Changing a nanobody at its interface with a ProQ/FINO family protein

The target was a ProQ/FINO family protein from Pseudomonas: MSGSITANRKRKRLERTLDLIAALQARHPLAFAPKNSHPVQPLAADIVTQAYESLKSTDPTVTLYEVGQAVEYWEGRKFYLKSFETATHRIDLAGHPAGTLDEADREKALSRKQSIVSQRQINE

The starting nanobody, numbered sequentially along its chain, was: QVQLQESGGGLVQAGGSLRLSCAASGSGVKVLYMGWYRQAPGKEREQVAGITRLRHIYYADSVKGRFTISRDNDTVYLQMNSLKPEDTAVYYCAAKVVDFDPDLDFSLYWGQGTQVTVSS

Here is the predicted structure of the unmutated complex.
Amino acid sequence: MSGSITANRKRKRLERTLDLIAALQARHPLAFAPKNSHPVQPLAADIVTQAYESLKSTDPTVTLYEVGQAVEYWEGRKFYLKSFETATHRIDLAGHPAGTLDEADREKALSRKQSIVSQRQINE
Amino acid sequence: QVQLQESGGGLVQAGGSLRLSCAASGSGVKVLYMGWYRQAPGKEREQVAGITRLRHIYYADSVKGRFTISRDNDTVYLQMNSLKPEDTAVYYCAAKVVDFDPDLDFSLYWGQGTQVTVSS
């Protein structure tokens, strides 16, 4: 058999996360911009709550926990972390300014981005 | 790996209708999202409508009530009614598929586009 039971469950959880991100991108393209469509920017501290209320309005099966997982996955991507290089503020679900960035936030994001780049180079 | 086949564009008088379709194909492909985008000369590409396999739907404000997106498996349709000259653009089909490769983050696959021209 290809793949273990644990690997299959992990793939299904990731597939659900990708479905929720696709829904967020479809509904809120300014906040969850598709690649090469709009600039990606750091998100507001309460973005998980905003995203949850939006998706729940038409899909009652959506839970706060799984939206939190989807946002965490998005915020861990290299393109998202890179946005801290030039961003001056965070945005809400509608793309409006929703908080500032301090230097600690910027340093943390760029350090995490560098860890991803270094790990990929080692694995290649 | 993913191919998008668009059809249904053309020339129509204001007030008329057109129906666009796009089929996504590829071995082992699971399509998370399909949508329609448009680009008029001198303007940026904008999302017109989108639909996920979870049935979340988006419409741009400029087309609400006139355009209807629908999906049958991996084929997406855009019914465009009450067309206006400002709807004139190249319309692109786009799709997002399941991909577990962390290097292929949330990219869209794009069709080649189909011209829609609405004359006054």

All structures and outcomes below come from a structure prediction model, and real binding may differ.

The first step combined Y33I, S107G and L108I in the nanobody and gave a large predicted loss. Y33, in CDR1, had rested against target A26, while in CDR3 S107 only grazed target K35 and L108 had no consistent partner. The variant could not be placed reliably on the target, so the responsible change was unclear. The starting design remained the reference, the best design so far.

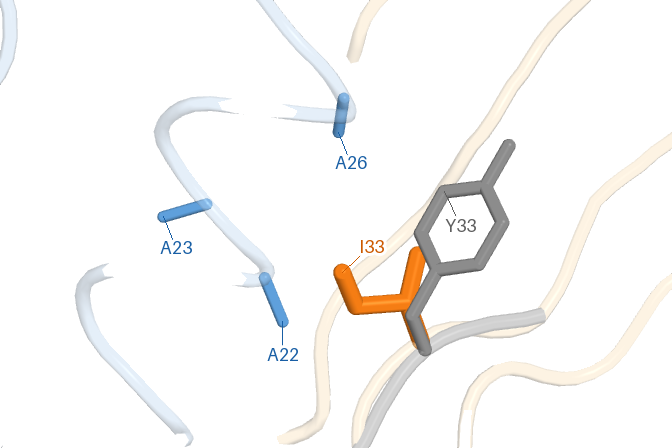
Y33I near target A22, A23 and A26, overlaid on the earlier pose, with the old side chain gray, the new one orange and target residues blue. These views use one predicted model apiece and draw its polar contacts as dashes; the text counts only contacts that most of the models share.

Next, R53H and L54W in CDR2, with F106Y in CDR3, were predicted to destabilize the complex severely. R53 had formed salt bridges with target E15 and D19, and L54 had touched D19. F106 had nestled among target L18, I21, Y73, W74, R77 and F79, a largely nonpolar site where an added hydroxyl might fit poorly. With no dependable pose, that explanation could not be separated from the others, and the changes were dropped.

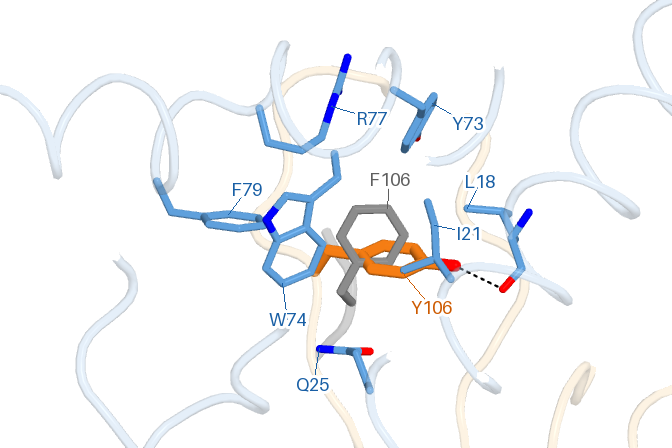
F106Y among target L18, I21, Q25, Y73, W74, R77 and F79.

F100I, alone in CDR3, was predicted to be harmful. The phenylalanine had lain against target R11 and L14, and the variant's position on the target became uncertain. A shorter, branched side chain perhaps could not cover the surface that the flat ring had covered. F100 stayed.

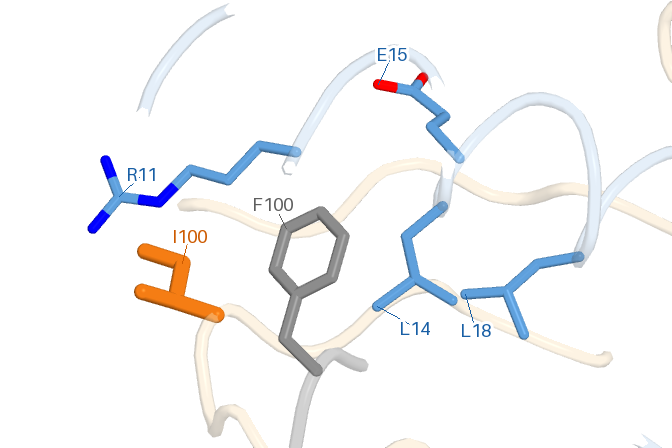
F100I beside target R11, L14, E15 and L18, overlaid on the earlier pose.

With L32Y, F100D and P102W, the modelled interaction got much weaker, and no clear binding mode emerged. L32, in CDR1, had contacted target L18 and D19, and the backbone of P102, in CDR3, had hydrogen-bonded to target R77. Both positions received bulky rings, while the nonpolar F100 became an acid. Any of these could have contributed, and none was kept.

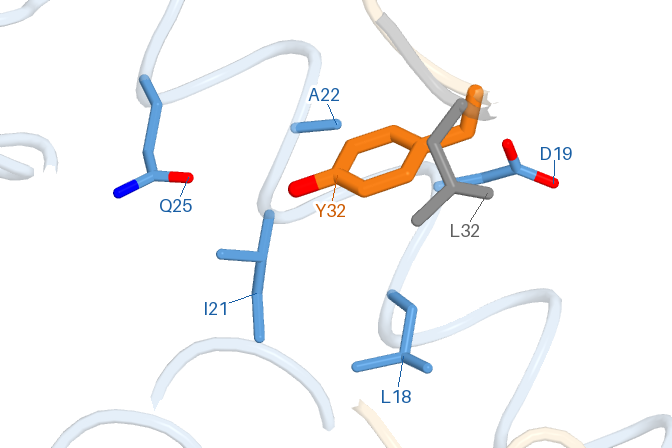
L32Y near target L18, D19, I21, A22 and Q25, overlaid on the earlier pose.

R55G, in CDR2, brought a predicted gain. Neither the arginine nor the glycine made lasting contact with the target, so local contacts did not explain the result. Elsewhere, the backbone of nanobody D105 acquired a hydrogen bond to target K35. Glycine may have let CDR2 bend more comfortably, though this was only an inference. The variant became the reference.

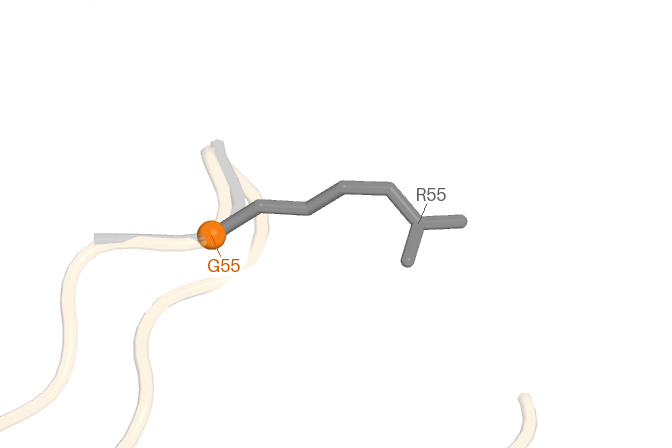
R55G, with no target residue near enough to be shown.

The following step, L32N, R53Y and Y58T, was predicted to be highly deleterious. It made the residue against target L18 and D19 polar, removed the positive charge paired with target E15 and D19, and took away the CDR2 ring that had touched target A26. The model found no trustworthy arrangement in which to weigh these effects, and the reference stood.

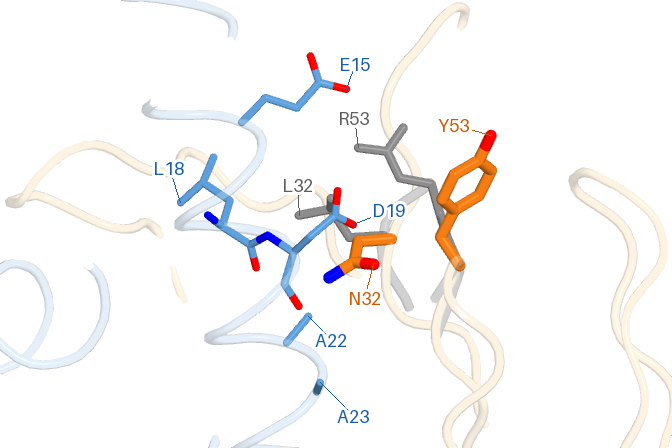
R53Y and L32N near target E15, L18, D19, A22 and A23, overlaid on the earlier pose.

L32T, Y33A and K96Y together were predicted to stabilize the complex greatly. Both CDR1 side chains shrank: T32 only brushed target L18, D19 and A22, and A33 sat against A22. In CDR3, K96 had hydrogen-bonded to target Q25, whereas Y96 spread across Q25, A26 and P34.

The contacts also shifted around target D19. It lost its salt bridge to nanobody R53 but gained hydrogen bonds from T52 and the R53 backbone, while R53 and V98 no longer leaned on target E15. Smaller CDR1 residues may have let the target helix settle closer to CDR2, with the new tyrosine supplying a broad contact nearby. No single change could be credited, and all three entered the reference.

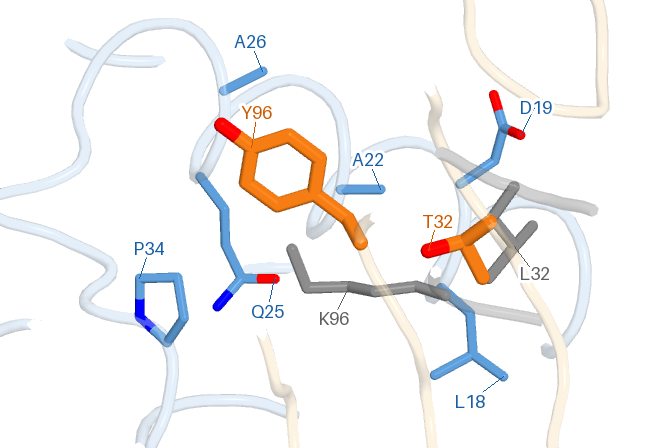
K96Y and L32T with target L18, D19, A22, Q25, A26 and P34.

F100Y led to a predicted loss. In the current reference F100 lay on target L18, but the tyrosine held no stable contact. Its hydroxyl probably suited that nonpolar surface poorly. Taken with the isoleucine result, this suggested a preference for a side chain both aromatic and nonpolar, and F100 was retained.

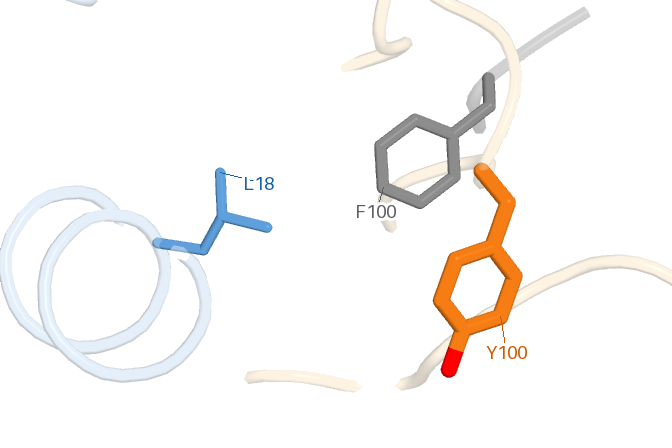
F100Y beside target L18.

When T32I, L54F and D105T were combined, the modelled interaction weakened sharply. T32 had only skimmed the target helix, L54 had fitted against target R16 and D19 with a backbone hydrogen bond to D19, and D105 had formed a salt bridge with target K35. Added bulk or the missing charge pair might have been responsible, but the pose was too uncertain to tell. The reference was unchanged.

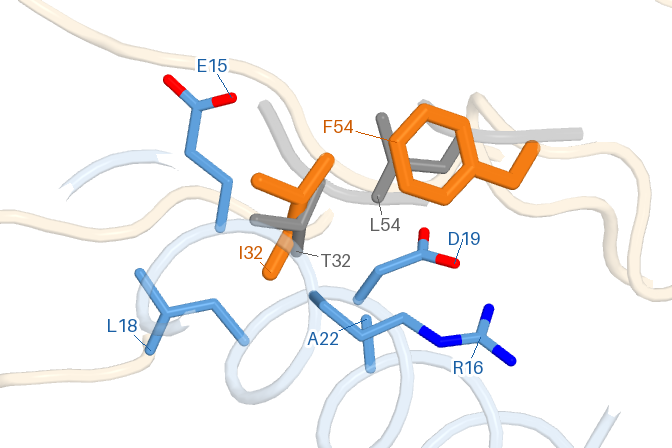
L54F and T32I near target E15, R16, L18, D19 and A22.

T52H, a single change in CDR2, was predicted to be very harmful. The threonine had hydrogen-bonded to target D19 and fitted against D19 and A23, and the variant had no well-defined placement. Histidine can also donate a hydrogen bond, but its ring was probably too large for a site so near the helix. T52 stayed.

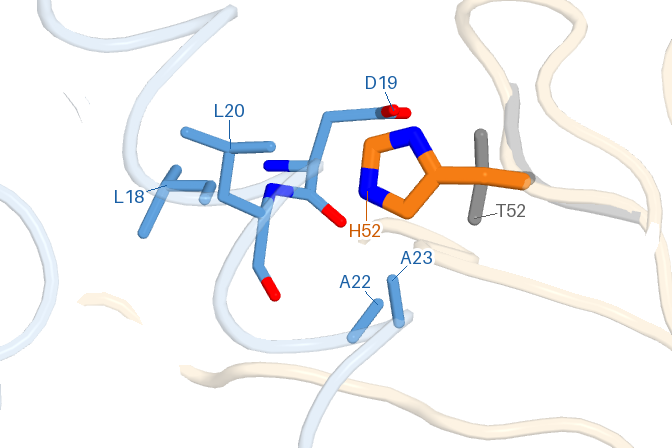
T52H near target L18, D19, L20, A22 and A23, overlaid on the earlier pose.

Y58I was predicted to destabilize the complex. The tyrosine had rested on target R27, and the isoleucine touched both A26 and R27. Nearby, nanobody H56 gained a hydrogen bond to target D59 but stopped packing against target T58. The contacts gave no obvious reason for the loss, although a ring may cover an arginine better than a branched chain does. The change was discarded.

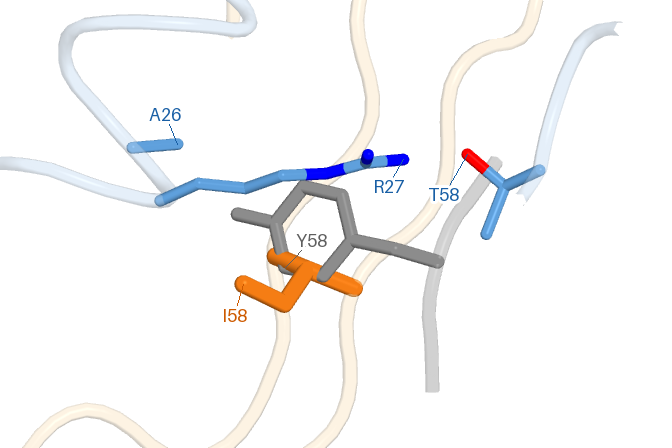
Y58I beside target A26, R27 and T58.

A large predicted loss followed from T52I, R53H and F100W, which left the pose unresolved. Isoleucine lacked the hydroxyl that T52 had offered to target D19, and tryptophan enlarged the ring that had lain on target L18. R53 had bonded to D19 through its backbone, which histidine could in principle also do. The individual effects were unknown, and none of the changes was carried forward.

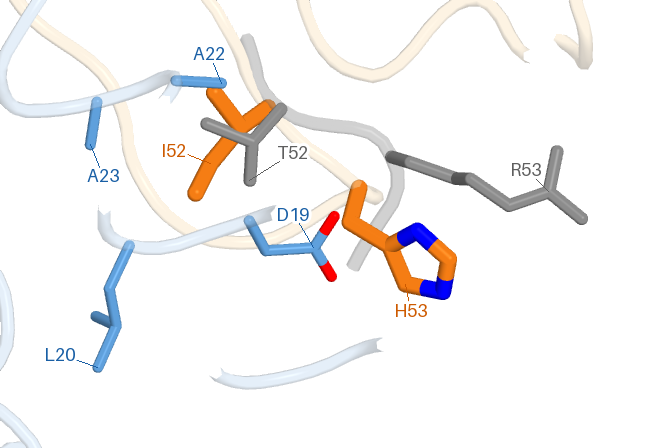
T52I and R53H near target D19, L20, A22 and A23.

L54H, D103E and L108Q were likewise predicted to be strongly deleterious. L54 had contacted target R16 and D19, and L108 had leaned on target P34, with its backbone bonded to target N36. Both leucines became more polar. D103, in CDR3, had formed salt bridges with target K78 and R120, and glutamate kept the charge but lengthened its reach. No credible pose was available to distinguish these changes, so the reference held.

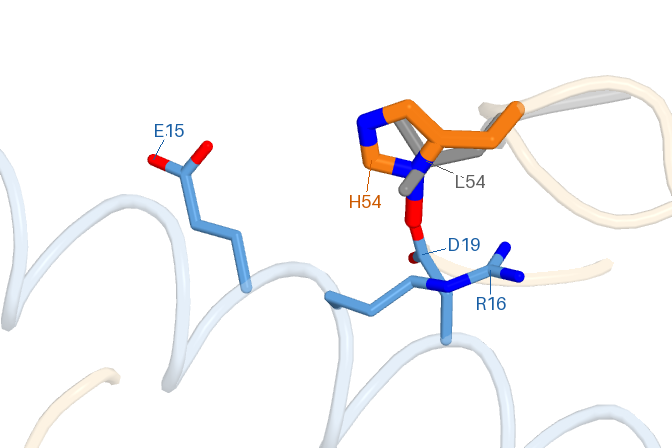
L54H beside target E15, R16 and D19.

The modelled interaction also got far weaker with A33N, T52V and L54R. Asparagine added size and polarity where A33 had met target A22. Valine kept the shape of T52 without its hydroxyl for target D19, and arginine put a positive charge near both D19 and the like-charged target R16. All were plausible liabilities, but the model could not settle on a placement, and the variant was set aside.

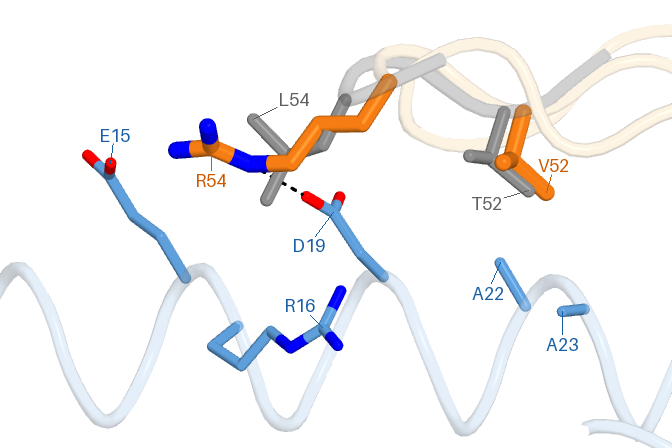
L54R and T52V near target E15, R16, D19, A22 and A23.

R53E, L104S and S107R produced a predicted loss. E53 preserved the backbone hydrogen bond to target D19, though it brought an acid toward an acidic surface. In CDR3, S104 still touched target Y73, as leucine had, and added a hydrogen bond to it. However, R107 placed a positive charge close to target K35, which serine had barely reached, and nanobody D103 lost its salt bridge with target R120. Charge repulsion may have outweighed the new bond. The reference was kept.

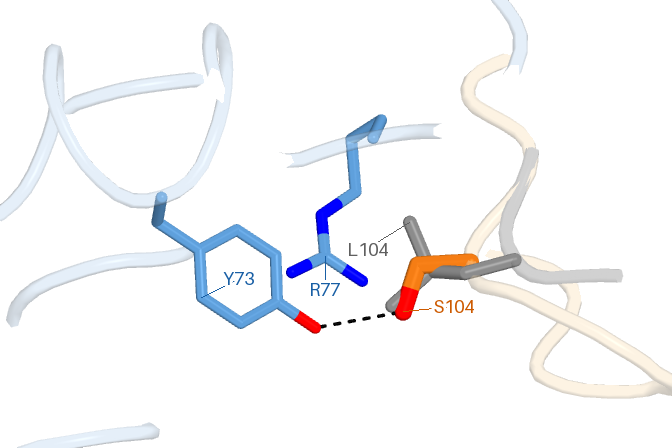
L104S beside target Y73 and R77.

H56I, P102E and L104V were together predicted to be beneficial. In CDR2, H56 had contacted target A23, L55 and T58, hydrogen-bonding to T58, whereas I56 lay against A23 and D59. P102 had by then no regular partner, but E102 bonded to target R120 through its backbone. V104 kept the contact with target Y73 and added packing and a backbone hydrogen bond to target R77.

Elsewhere, nanobody V98 reached target L18, and Y96 left target P34. Nanobody D103 gave up its salt bridges with target K78 and R120, instead packing on K78 and hydrogen-bonding to its backbone. Replacing the rigid proline and shortening residue 104 may have let CDR3 fit more closely, but the changes were not tested separately. All three were adopted.

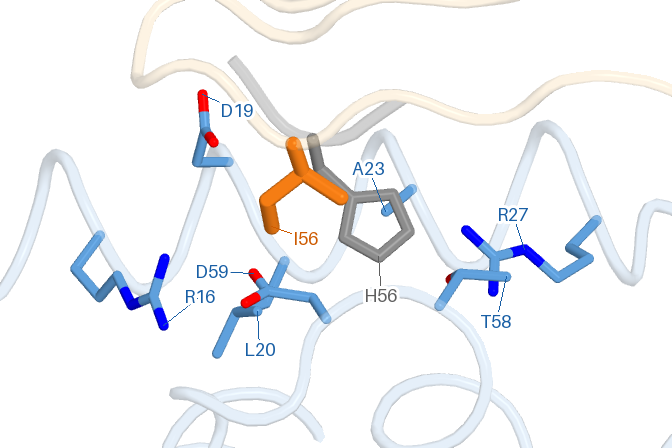
H56I among target R16, D19, L20, A23, R27, T58 and D59.

This design was the best overall, with a confidently modelled interface and a large predicted gain over the start. It carried L32T, Y33A, R55G, H56I, K96Y, P102E and L104V: QVQLQESGGGLVQAGGSLRLSCAASGSGVKVTAMGWYRQAPGKEREQVAGITRLGIIYYADSVKGRFTISRDNDTVYLQMNSLKPEDTAVYYCAAYVVDFDEDVDFSLYWGQGTQVTVSS

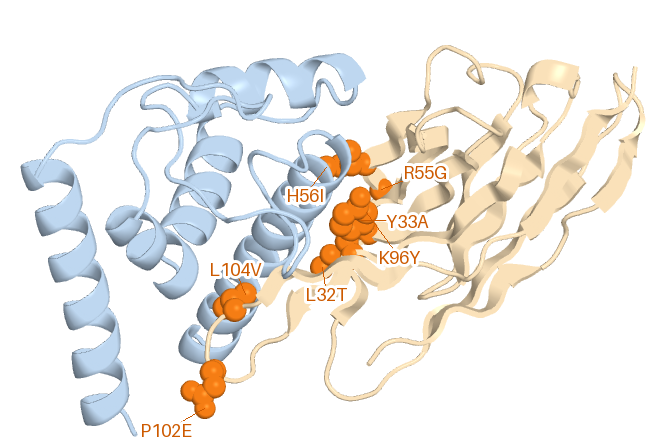
The whole final complex, with the target pale blue, the nanobody pale orange and side chains that differ from the start as orange spheres.

For this target, the predictions favored a close fit to the helix around D19, A22 and A23. On the nanobody, that meant a small hydrogen-bonding T52, backbone bonds from residues 53 and 54 to target D19, and nonpolar L54 and I56. Small residues at 32 and 33 with tyrosine at 96, over target Q25 and A26, were favored as a set, and glycine at 55 and tyrosine at 58 were preferred in single comparisons. In CDR3, the favored design put F100 on target L18, F106 among target L18, I21, Y73 and W74, and acidic D105 against target K35, while residues 102 to 104 hydrogen-bonded to target R77, K78, F79 and R120.

The predictions most directly discouraged histidine at nanobody position 52, isoleucine or tyrosine at 100, and isoleucine at 58. Less certainly, since these changes came in groups, they argued against losing the T52 hydroxyl, putting rings or arginine at 54, enlarging 32 or 33, and placing a positive charge near target K35. Preserving every salt bridge appeared to matter less than overall fit, as some were lost in steps that brought predicted gains.